The target is a YdhG-like domain-containing protein from Thermosyntropha.

Target sequence: MDLSRLLAQKHLYSEERLVEECHTLISRLYPGLAVRWAKIYGKRWAFIKGNQEGLSLHAEKYQLSPHIGIILDNPEAISPEDKKELLAALKECFNHGTG

Starting nanobody, numbered sequentially along its chain: QVQLQESGGGLVAAGGSLRLSCAASGNISDIGFFGWYRQAPGKERELVASIYRRIFTTYADSVKGRFTISRDNAKNTVYLAMASLKPEDTAVYYCAATSLELFKGGADNPRSYAYWGQGTQVTVSS

Predicted structure:
Amino acid sequence: MDLSRLLAQKHLYSEERLVEECHTLISRLYPGLAVRWAKIYGKRWAFIKGNQEGLSLHAEKYQLSPHIGIILDNPEAISPEDKKELLAALKECFNHGTG
Amino acid sequence: QVQLQESGGGLVAAGGSLRLSCAASGNISDIGFFGWYRQAPGKERELVASIYRRIFTTYADSVKGRFTISRDNAKNTVYLAMASLKPEDTAVYYCAATSLELFKGGADNPRSYAYWGQGTQVTVSS
């Protein structure tokens, strides 16, 4: 599923489905980017998807919503400009839509 | 309001290249989606390519590998680079745009786009 359709229909999907679709999208756009996903319980992150082999000391963690985080294990594989746009789009996907 | 002005259309031989531009003006701060549609005589308007922000693109199967959509946020301009053109690419090409708030039904639904340009003719001779 492409991002435009995902954004238009995000309210129809569970958080698990949104993670699956976003992970597939990132794998197409940035096949060299190592991505993991986690559920957030207060300050604890419980990993739910992605490769855990070869974890990097350079990993970056980003909260996308109150309950979902993404981990970039090799953040050097994406430019700072692209990373900013990717994270903004992902935050929009997990926005619960208050208005 | 948002105004869209296409340019760069014209006559080109099969196998050739052409670059379309779509300049956006007006109240454009919330415009996140742009798309290129085309309409050949006797056919329905169809999606060619769409772009969300700068990095998220979608292409019709018929143009994948030949066309590239891109965006210059500083100039508020969206481009369609067309290569390996075929006679079946002959159509009026329309630029479309919308905010995420108004976006409905995905990139391939013309009702998803709130704003449209007047169109530019592309003619590919055999």

Every structure and outcome here is computed rather than measured, with each effect obtained by comparing modelled interfaces.

Trial 1 alters the binder by Tyr52Phe + Thr58Asn, both in CDR2, and its predicted grip loosens. Phe52 keeps the tyrosine's packing on target Leu3, Leu7 and Ala89, and Asn58 still hydrogen-bonds to target Asp2. Binder Arg54 stops packing on target Glu85, but little else explains the decline. The starting sequence remains the working design.

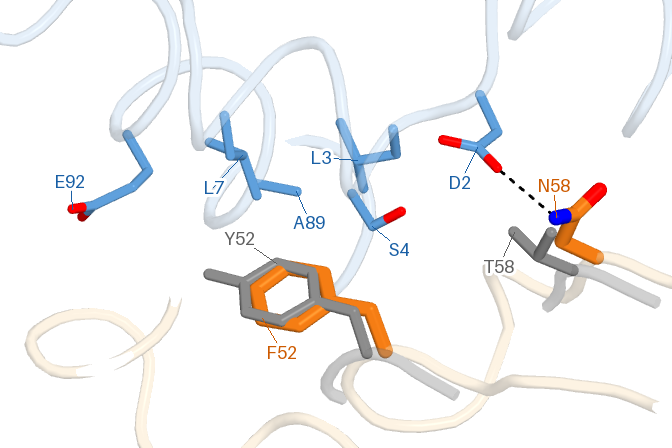
Tyr52Phe + Thr58Asn near target Asp2, Leu3, Leu7 and Ala89, with old side chains gray, new ones orange and target residues blue. The close-ups each come from a single predicted structure, whose polar contacts are dashed; the text follows the consensus of the predictions, so the two can differ.

Carrying Tyr52Phe + Arg53Tyr + Phe103Val, the binder of trial 2 is predicted to bind far better. In CDR2, Tyr53 lies against target Glu85, Ala88 and Ala89, which arginine only grazed, while Phe52 keeps target Leu3 and Leu7. In CDR3, Val103 gives up the phenylalanine's packing on target Ser4 and Ala8. A flat ring over small alanines is a plausible gain, though no mutation is isolated. All three enter the working design.

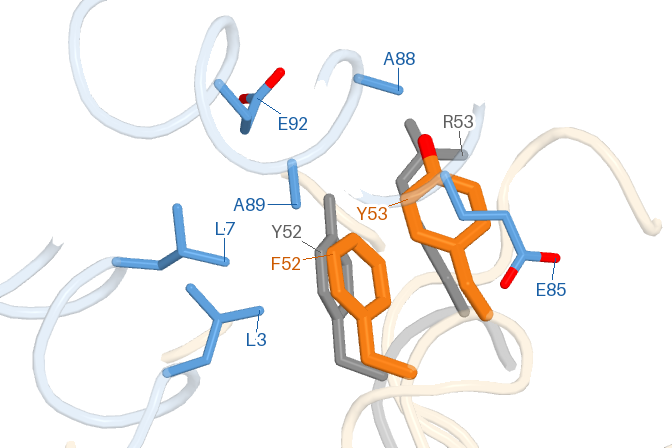
Tyr52Phe + Arg53Tyr beside target Leu3, Leu7, Glu85, Ala88 and Ala89.

Judged against the working design, trial 3's Tyr53Arg + Lys104Arg greatly diminishes predicted binding. Binder Arg53 packs on target Glu85 but leaves Ala88 and Ala89, and Arg104, like the lysine, hardly reaches target Ala8. Losing the ring's coverage may outweigh new backbone hydrogen bonds from binder Gly105 to target Ser4 and Arg5. Neither mutation is kept.

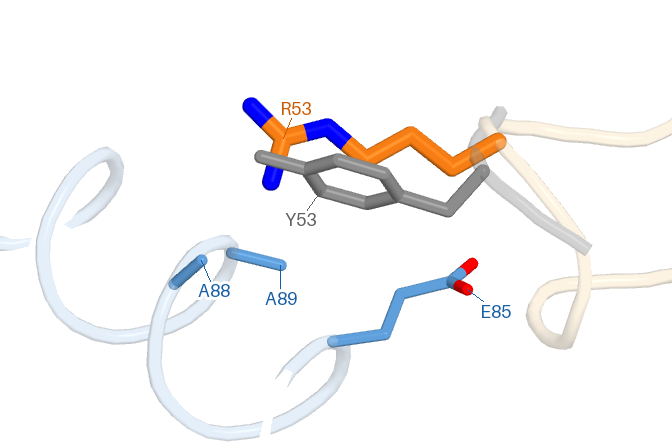
Tyr53Arg beside target Glu85, Ala88 and Ala89.

Think of trial 4, Phe33Leu + Tyr53Arg, as a predicted upgrade. In CDR1, Leu33 withdraws from target Leu3 and Leu7 and only brushes Ser4, which binder Phe52 now packs against. This time Arg53 forms a salt bridge with target Glu92. The same arginine appeared in trial 3 without that bridge, so its value seems to depend on its surroundings. Both mutations are carried forward.

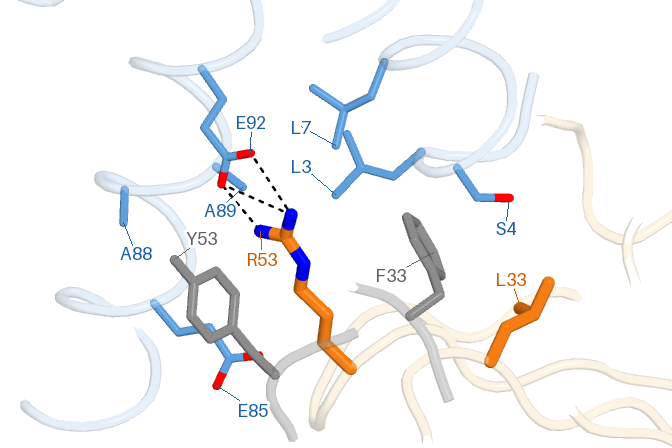
Phe33Leu + Tyr53Arg with target Leu3, Ser4, Leu7, Glu85 and Glu92.

For Ile55Tyr + Phe56His, trial 5 predicts a steep decline in affinity, with no reliable bound arrangement. In the working design, binder Ile55 rests on target Tyr30, Glu85 and Leu86, and Phe56 sits among target Leu3, Leu25, Leu29, Leu86 and Ala89. Polar histidine probably suits that leucine cluster poorly, and tyrosine may crowd the site next door. Both are discarded.

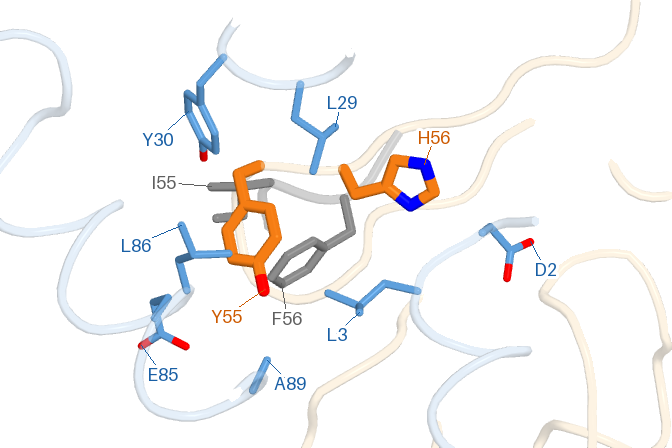
Ile55Tyr + Phe56His near target Leu3, Leu29, Tyr30, Glu85 and Leu86.

Trial 6 brings Arg53Gly + Thr58Asn, and modelled binding weakens. Glycine has no side chain to pair with target Glu92, while Asn58 packs on target Asp2 as threonine did. The missing salt bridge is the obvious suspect, although Thr58Asn also featured in trial 1's decline. The working design stands.

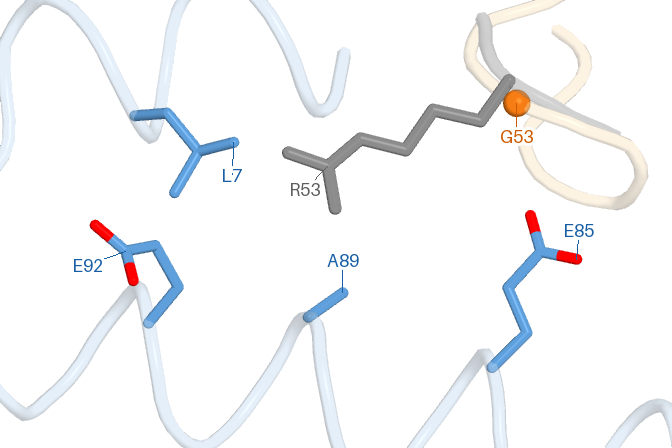
Arg53Gly near target Glu85 and Glu92.

Trial 7 changes the binder by Phe52His + Thr58Tyr, leaving its predicted grip about as it was. His52 loses target Leu7 but hydrogen-bonds to the backbone of Ser4. The larger Tyr58 reaches beyond target Asp2 to Met1 and Arg28. Gains and losses may cancel, and the pair is not adopted.

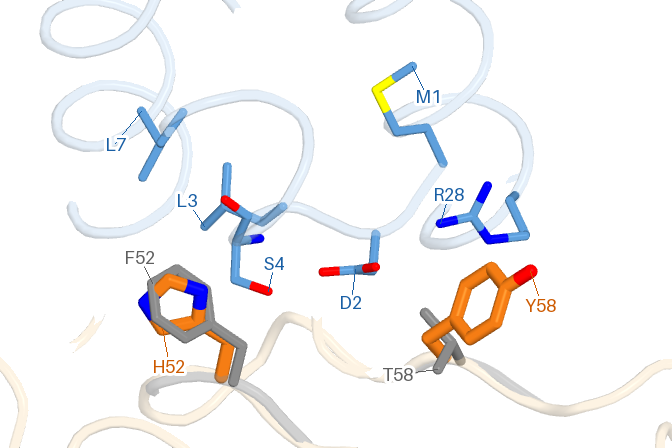
Phe52His + Thr58Tyr with target Met1, Asp2, Ser4, Leu7 and Arg28.

With Phe56Ile + Thr57Ser + Thr58Val, trial 8's binder is expected to bind far worse, and the model cannot place it with confidence. Binder Thr57 had only skimmed target Arg28 and Leu29, and Thr58 packed on Asp2, so Phe56 had most to lose. Isoleucine is hydrophobic too, but may be too small to span the target's leucine cluster. None is retained.

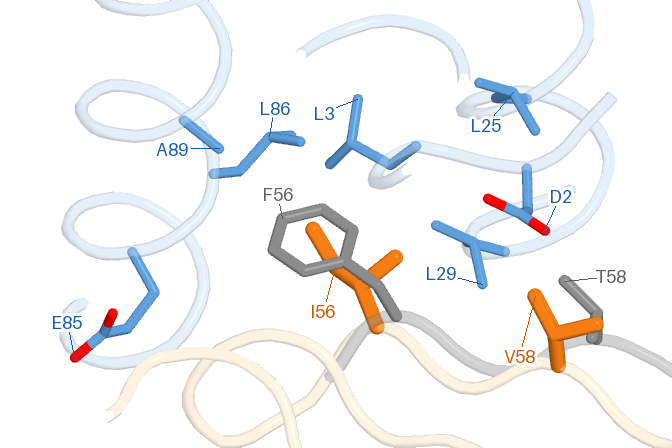
Phe56Ile + Thr58Val near target Asp2, Leu3, Leu25, Leu29 and Leu86.

Against the working design, Arg53Met + Ile55Tyr + Gly106Tyr in trial 9 sharply reduces predicted binding and yields no dependable complex. Methionine cannot form the salt bridge to target Glu92. The tyrosines add bulk where binder Ile55 met target Tyr30, Glu85 and Leu86, and where Gly106 lay near target Asp2, Ser4 and Arg5. Any of these could be responsible, and all are dropped.

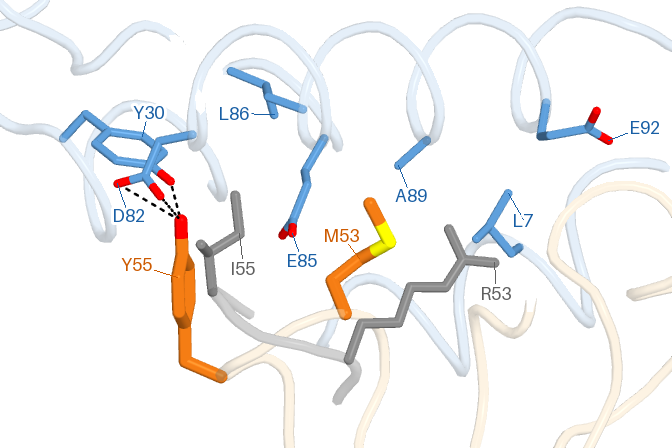
Arg53Met + Ile55Tyr near target Tyr30, Glu85, Leu86 and Glu92.

Trial 10's Lys104Trp + Gly105Leu counts as a predicted upgrade. Where lysine barely reached target Ala8, Trp104 spreads over Ala8, Gln9, His11 and Leu12 and makes a backbone hydrogen bond to Gln9. Leu105 only grazes target Arg5, and the glycine's backbone hydrogen bond to target Ser4 gives way to one from binder Val103. Binder Leu102 now packs on target Leu7 and Ala8, while binder Asp108 loses both its salt bridge to target Arg5 and its unfavorable closeness to target Asp2. The broad indole on this helix probably helps, as may the resettled loop. Both mutations join the working design.

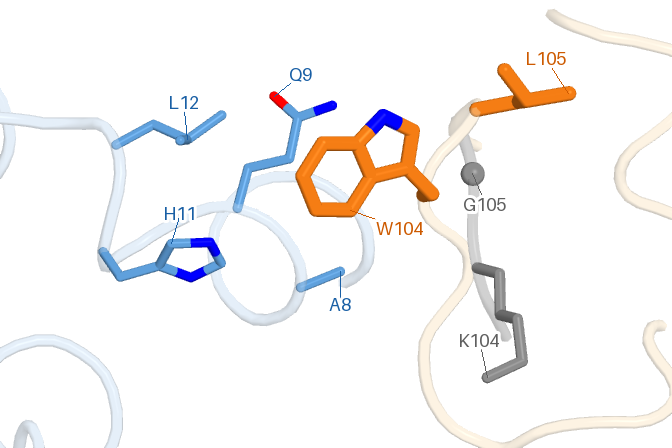
Lys104Trp + Gly105Leu at target Ala8, Gln9, His11 and Leu12, with the old binder laid onto the new pose.

Affinity is predicted to fall steeply in trial 11, with Phe52Tyr + Val103Ile + Leu105Trp. Tyr52 hydrogen-bonds to target Glu92 but stops packing on Ser4, and Ile103 and Trp105 touch the target only lightly. Binder Leu102 leaves target Leu7 and Ala8, and Trp104 loses its hydrogen bond to Gln9, suggesting that the extra bulk unseats CDR3. The working design is unchanged.

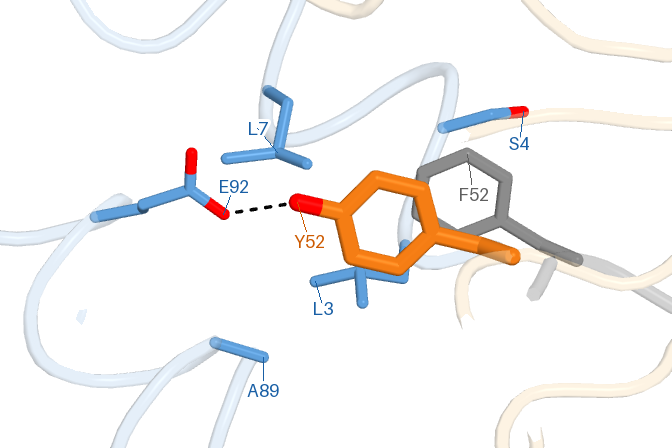
Phe52Tyr with target Leu3, Ser4, Leu7 and Glu92.

Trial 12 introduces Phe52Ile + Leu102Arg, and computed binding is much weaker. Ile52 keeps target Leu3 and Ser4 but misses Leu7, while Arg102 finds no lasting contact. Target Leu7 thus loses two hydrophobic partners, a likely cost, and binder Arg53's salt bridge to target Glu92 also goes. Both mutations are set aside.

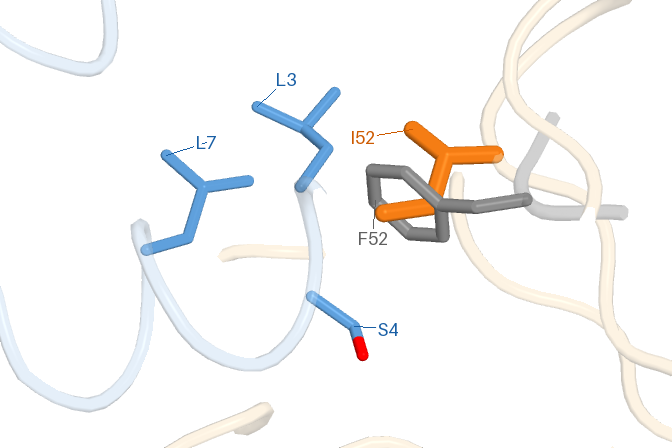
Phe52Ile beside target Leu3, Ser4 and Leu7.

In trial 13, Phe52Leu + Arg53Asp greatly loosens the predicted grip, and no trustworthy pose emerges. Leucine removes the ring that covered target Leu3, Ser4 and Leu7. Aspartate puts a negative charge where arginine paired with target Glu92, so repulsion is plausible. Neither is kept.

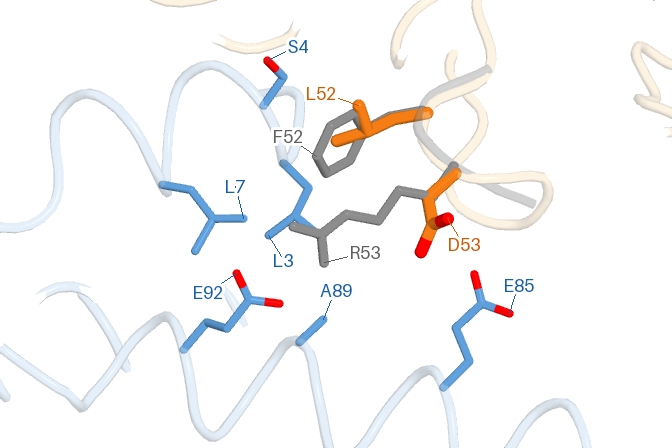
Phe52Leu + Arg53Asp near target Leu3, Leu7, Glu85 and Glu92, with the variant laid onto the earlier design's pose.

Bearing Val103Phe + Trp104Arg, the binder of trial 14 is much impaired in modelled binding. Arg104 preserves the backbone hydrogen bond to target Gln9 but none of the tryptophan's packing. Phe103 trades valine's backbone hydrogen bond to target Ser4 for packing on Ser4 and Arg5, and binder Leu102 again disengages. Holding on to the Gln9 bond is apparently not enough, and the working design stays.

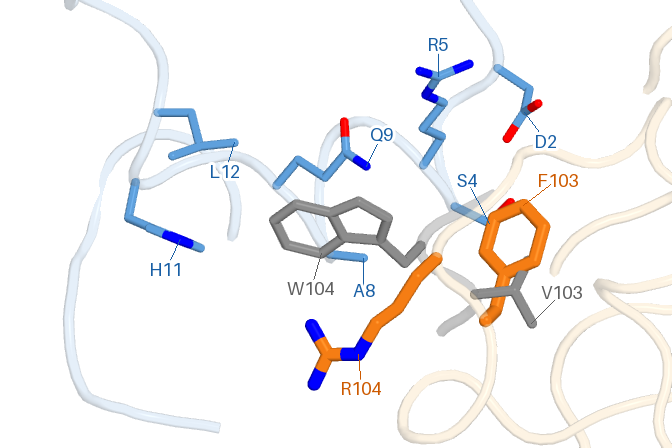
Val103Phe + Trp104Arg along target Ser4, Arg5, Ala8, Gln9, His11 and Leu12.

Compared with the working design, trial 15's Phe52Trp + Val103Met gives far poorer predicted binding and no confident placement. Both positions lay against target Ser4, one by packing and one through a backbone hydrogen bond. Larger side chains may not fit there, though without a reliable structure this is conjecture. Both are discarded.

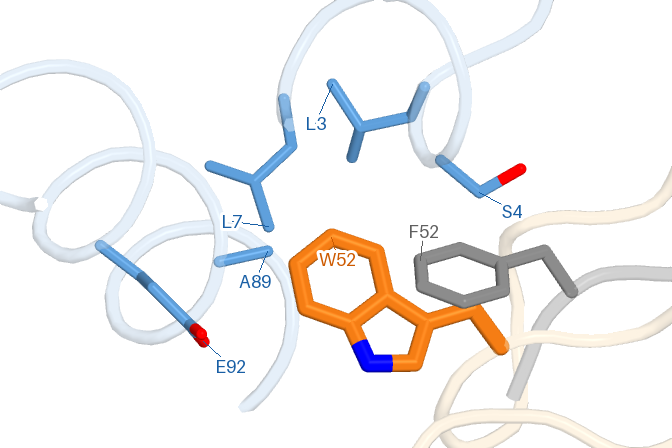
Phe52Trp near target Leu3, Ser4 and Leu7.

Think of Ile28Thr + Phe52Tyr + Trp104Arg, in trial 16, as a large predicted downgrade. Binder position 28 makes no steady contact either way, and Tyr52 retains target Leu3, Ser4 and Leu7. The visible damage is in CDR3, where Arg104 merely brushes target Ala8 and Gln9, Leu102 comes away, and Val103 loses its hydrogen bond. Together with trial 14, this points toward the missing tryptophan. Nothing is carried forward.

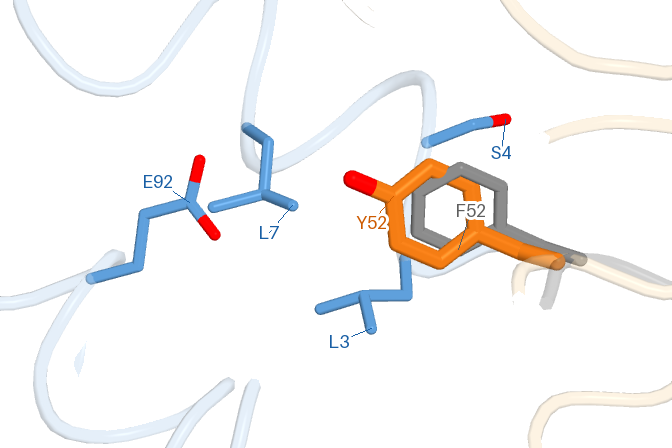
Phe52Tyr beside target Leu3, Ser4 and Leu7.

For trial 17's Ile55Pro + Phe56Trp, expected affinity drops sharply and the bound arrangement is uncertain. Proline may distort CDR2 where binder Ile55 packed on target Asp82, Glu85 and Leu86, and tryptophan may overfill the leucine-lined site of Phe56. The working design keeps both original residues.

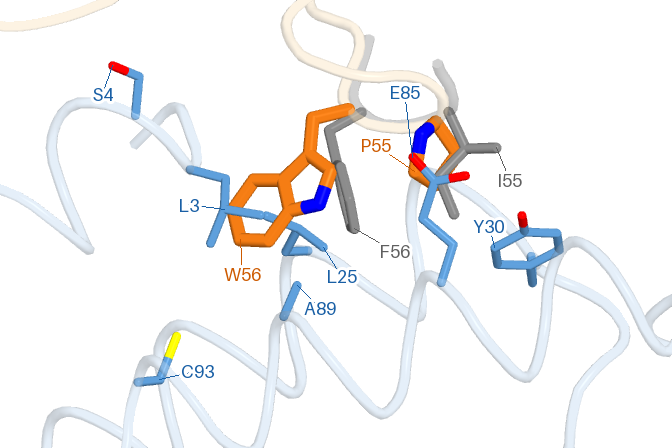
Ile55Pro + Phe56Trp near target Leu3, Leu25, Tyr30, Glu85 and Ala89, with the variant laid onto the earlier design's pose.

Trial 18 combines Phe56His + Thr58Tyr + Leu102Arg, and predicted binding is far weaker, without a credible pose. Tyr58 was tolerated alongside His52 in trial 7. Suspicion therefore falls on the other two, which put polar groups where the binder covered the target's leucine cluster and its Leu7 and Ala8. All three are dropped.

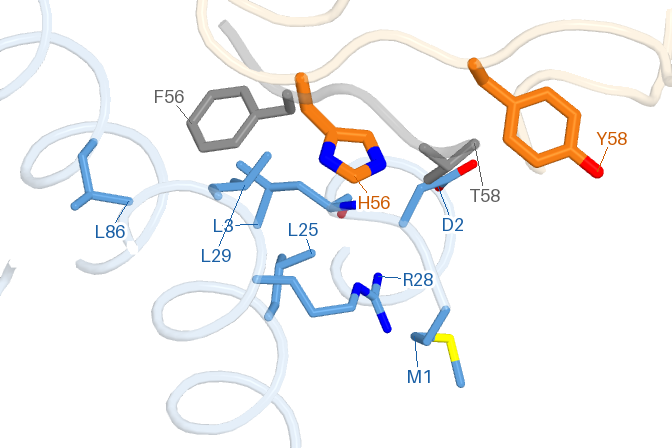
Phe56His + Thr58Tyr near target Asp2, Leu3, Leu25, Arg28, Leu29 and Leu86.

Trial 19 alters the binder by Arg53Gln + Val103Pro, and its modelled grip loosens greatly, with no reliable complex to inspect. Glutamine lacks the charge that paired with target Glu92. Proline lacks a backbone NH and restricts the loop, which may disrupt the hydrogen bond to target Ser4. Neither is adopted.

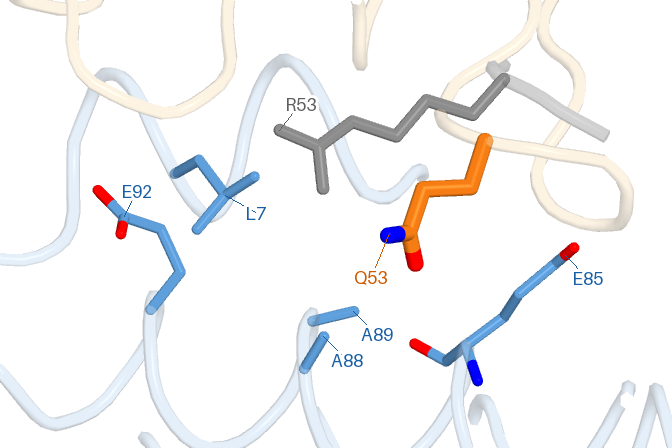
Arg53Gln near target Glu85, Ala88, Ala89 and Glu92.

The best design overall is the one from trial 10, carrying Phe33Leu + Tyr52Phe + Phe103Val + Lys104Trp + Gly105Leu. It is predicted to bind far better than the start, with a confidently modelled interface.

Final sequence: QVQLQESGGGLVAAGGSLRLSCAASGNISDIGLFGWYRQAPGKERELVASIFRRIFTTYADSVKGRFTISRDNAKNTVYLAMASLKPEDTAVYYCAATSLELVWLGADNPRSYAYWGQGTQVTVSS

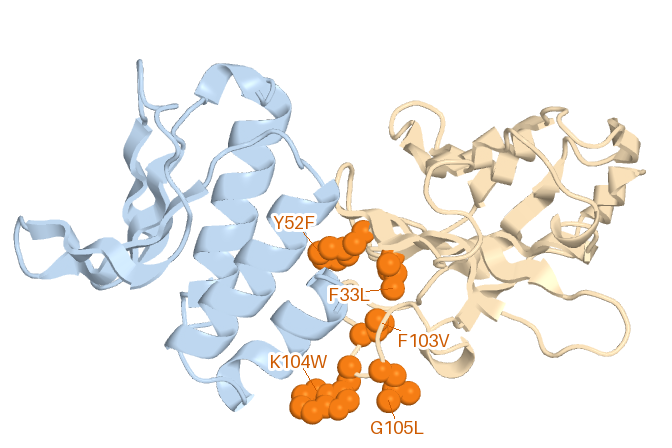
The whole final complex, with the target pale blue, the binder pale orange and the side chains that differ from the start shown as orange spheres.

Because mutations always came in groups, each position's preference is an inference. In CDR2, the predictions favor Phe56 in the target's cluster of Leu3, Leu25, Leu29 and Leu86, with Ile55 beside it and a moderately sized ring such as Phe52 over target Leu3, Ser4 and Leu7. Positive charge suits the acidic edge of this patch, where binder Arg54 pairs with target Glu81, Asp82 and Glu85, and Arg53 with Glu92, although tyrosine also served at position 53 in an earlier design.

In CDR3, the predictions favor hydrophobic Leu102 on target Leu7 and Ala8, a compact Val103 whose backbone bonds to target Ser4, and a broad Trp104 across target Ala8, Gln9, His11 and Leu12. They argue against replacing binder Ile55 or Phe56, putting arginine at 102 or 104, placing an acid at 53, using proline at 55 or 103, and adding bulk that pushes CDR3 off the target's first helix.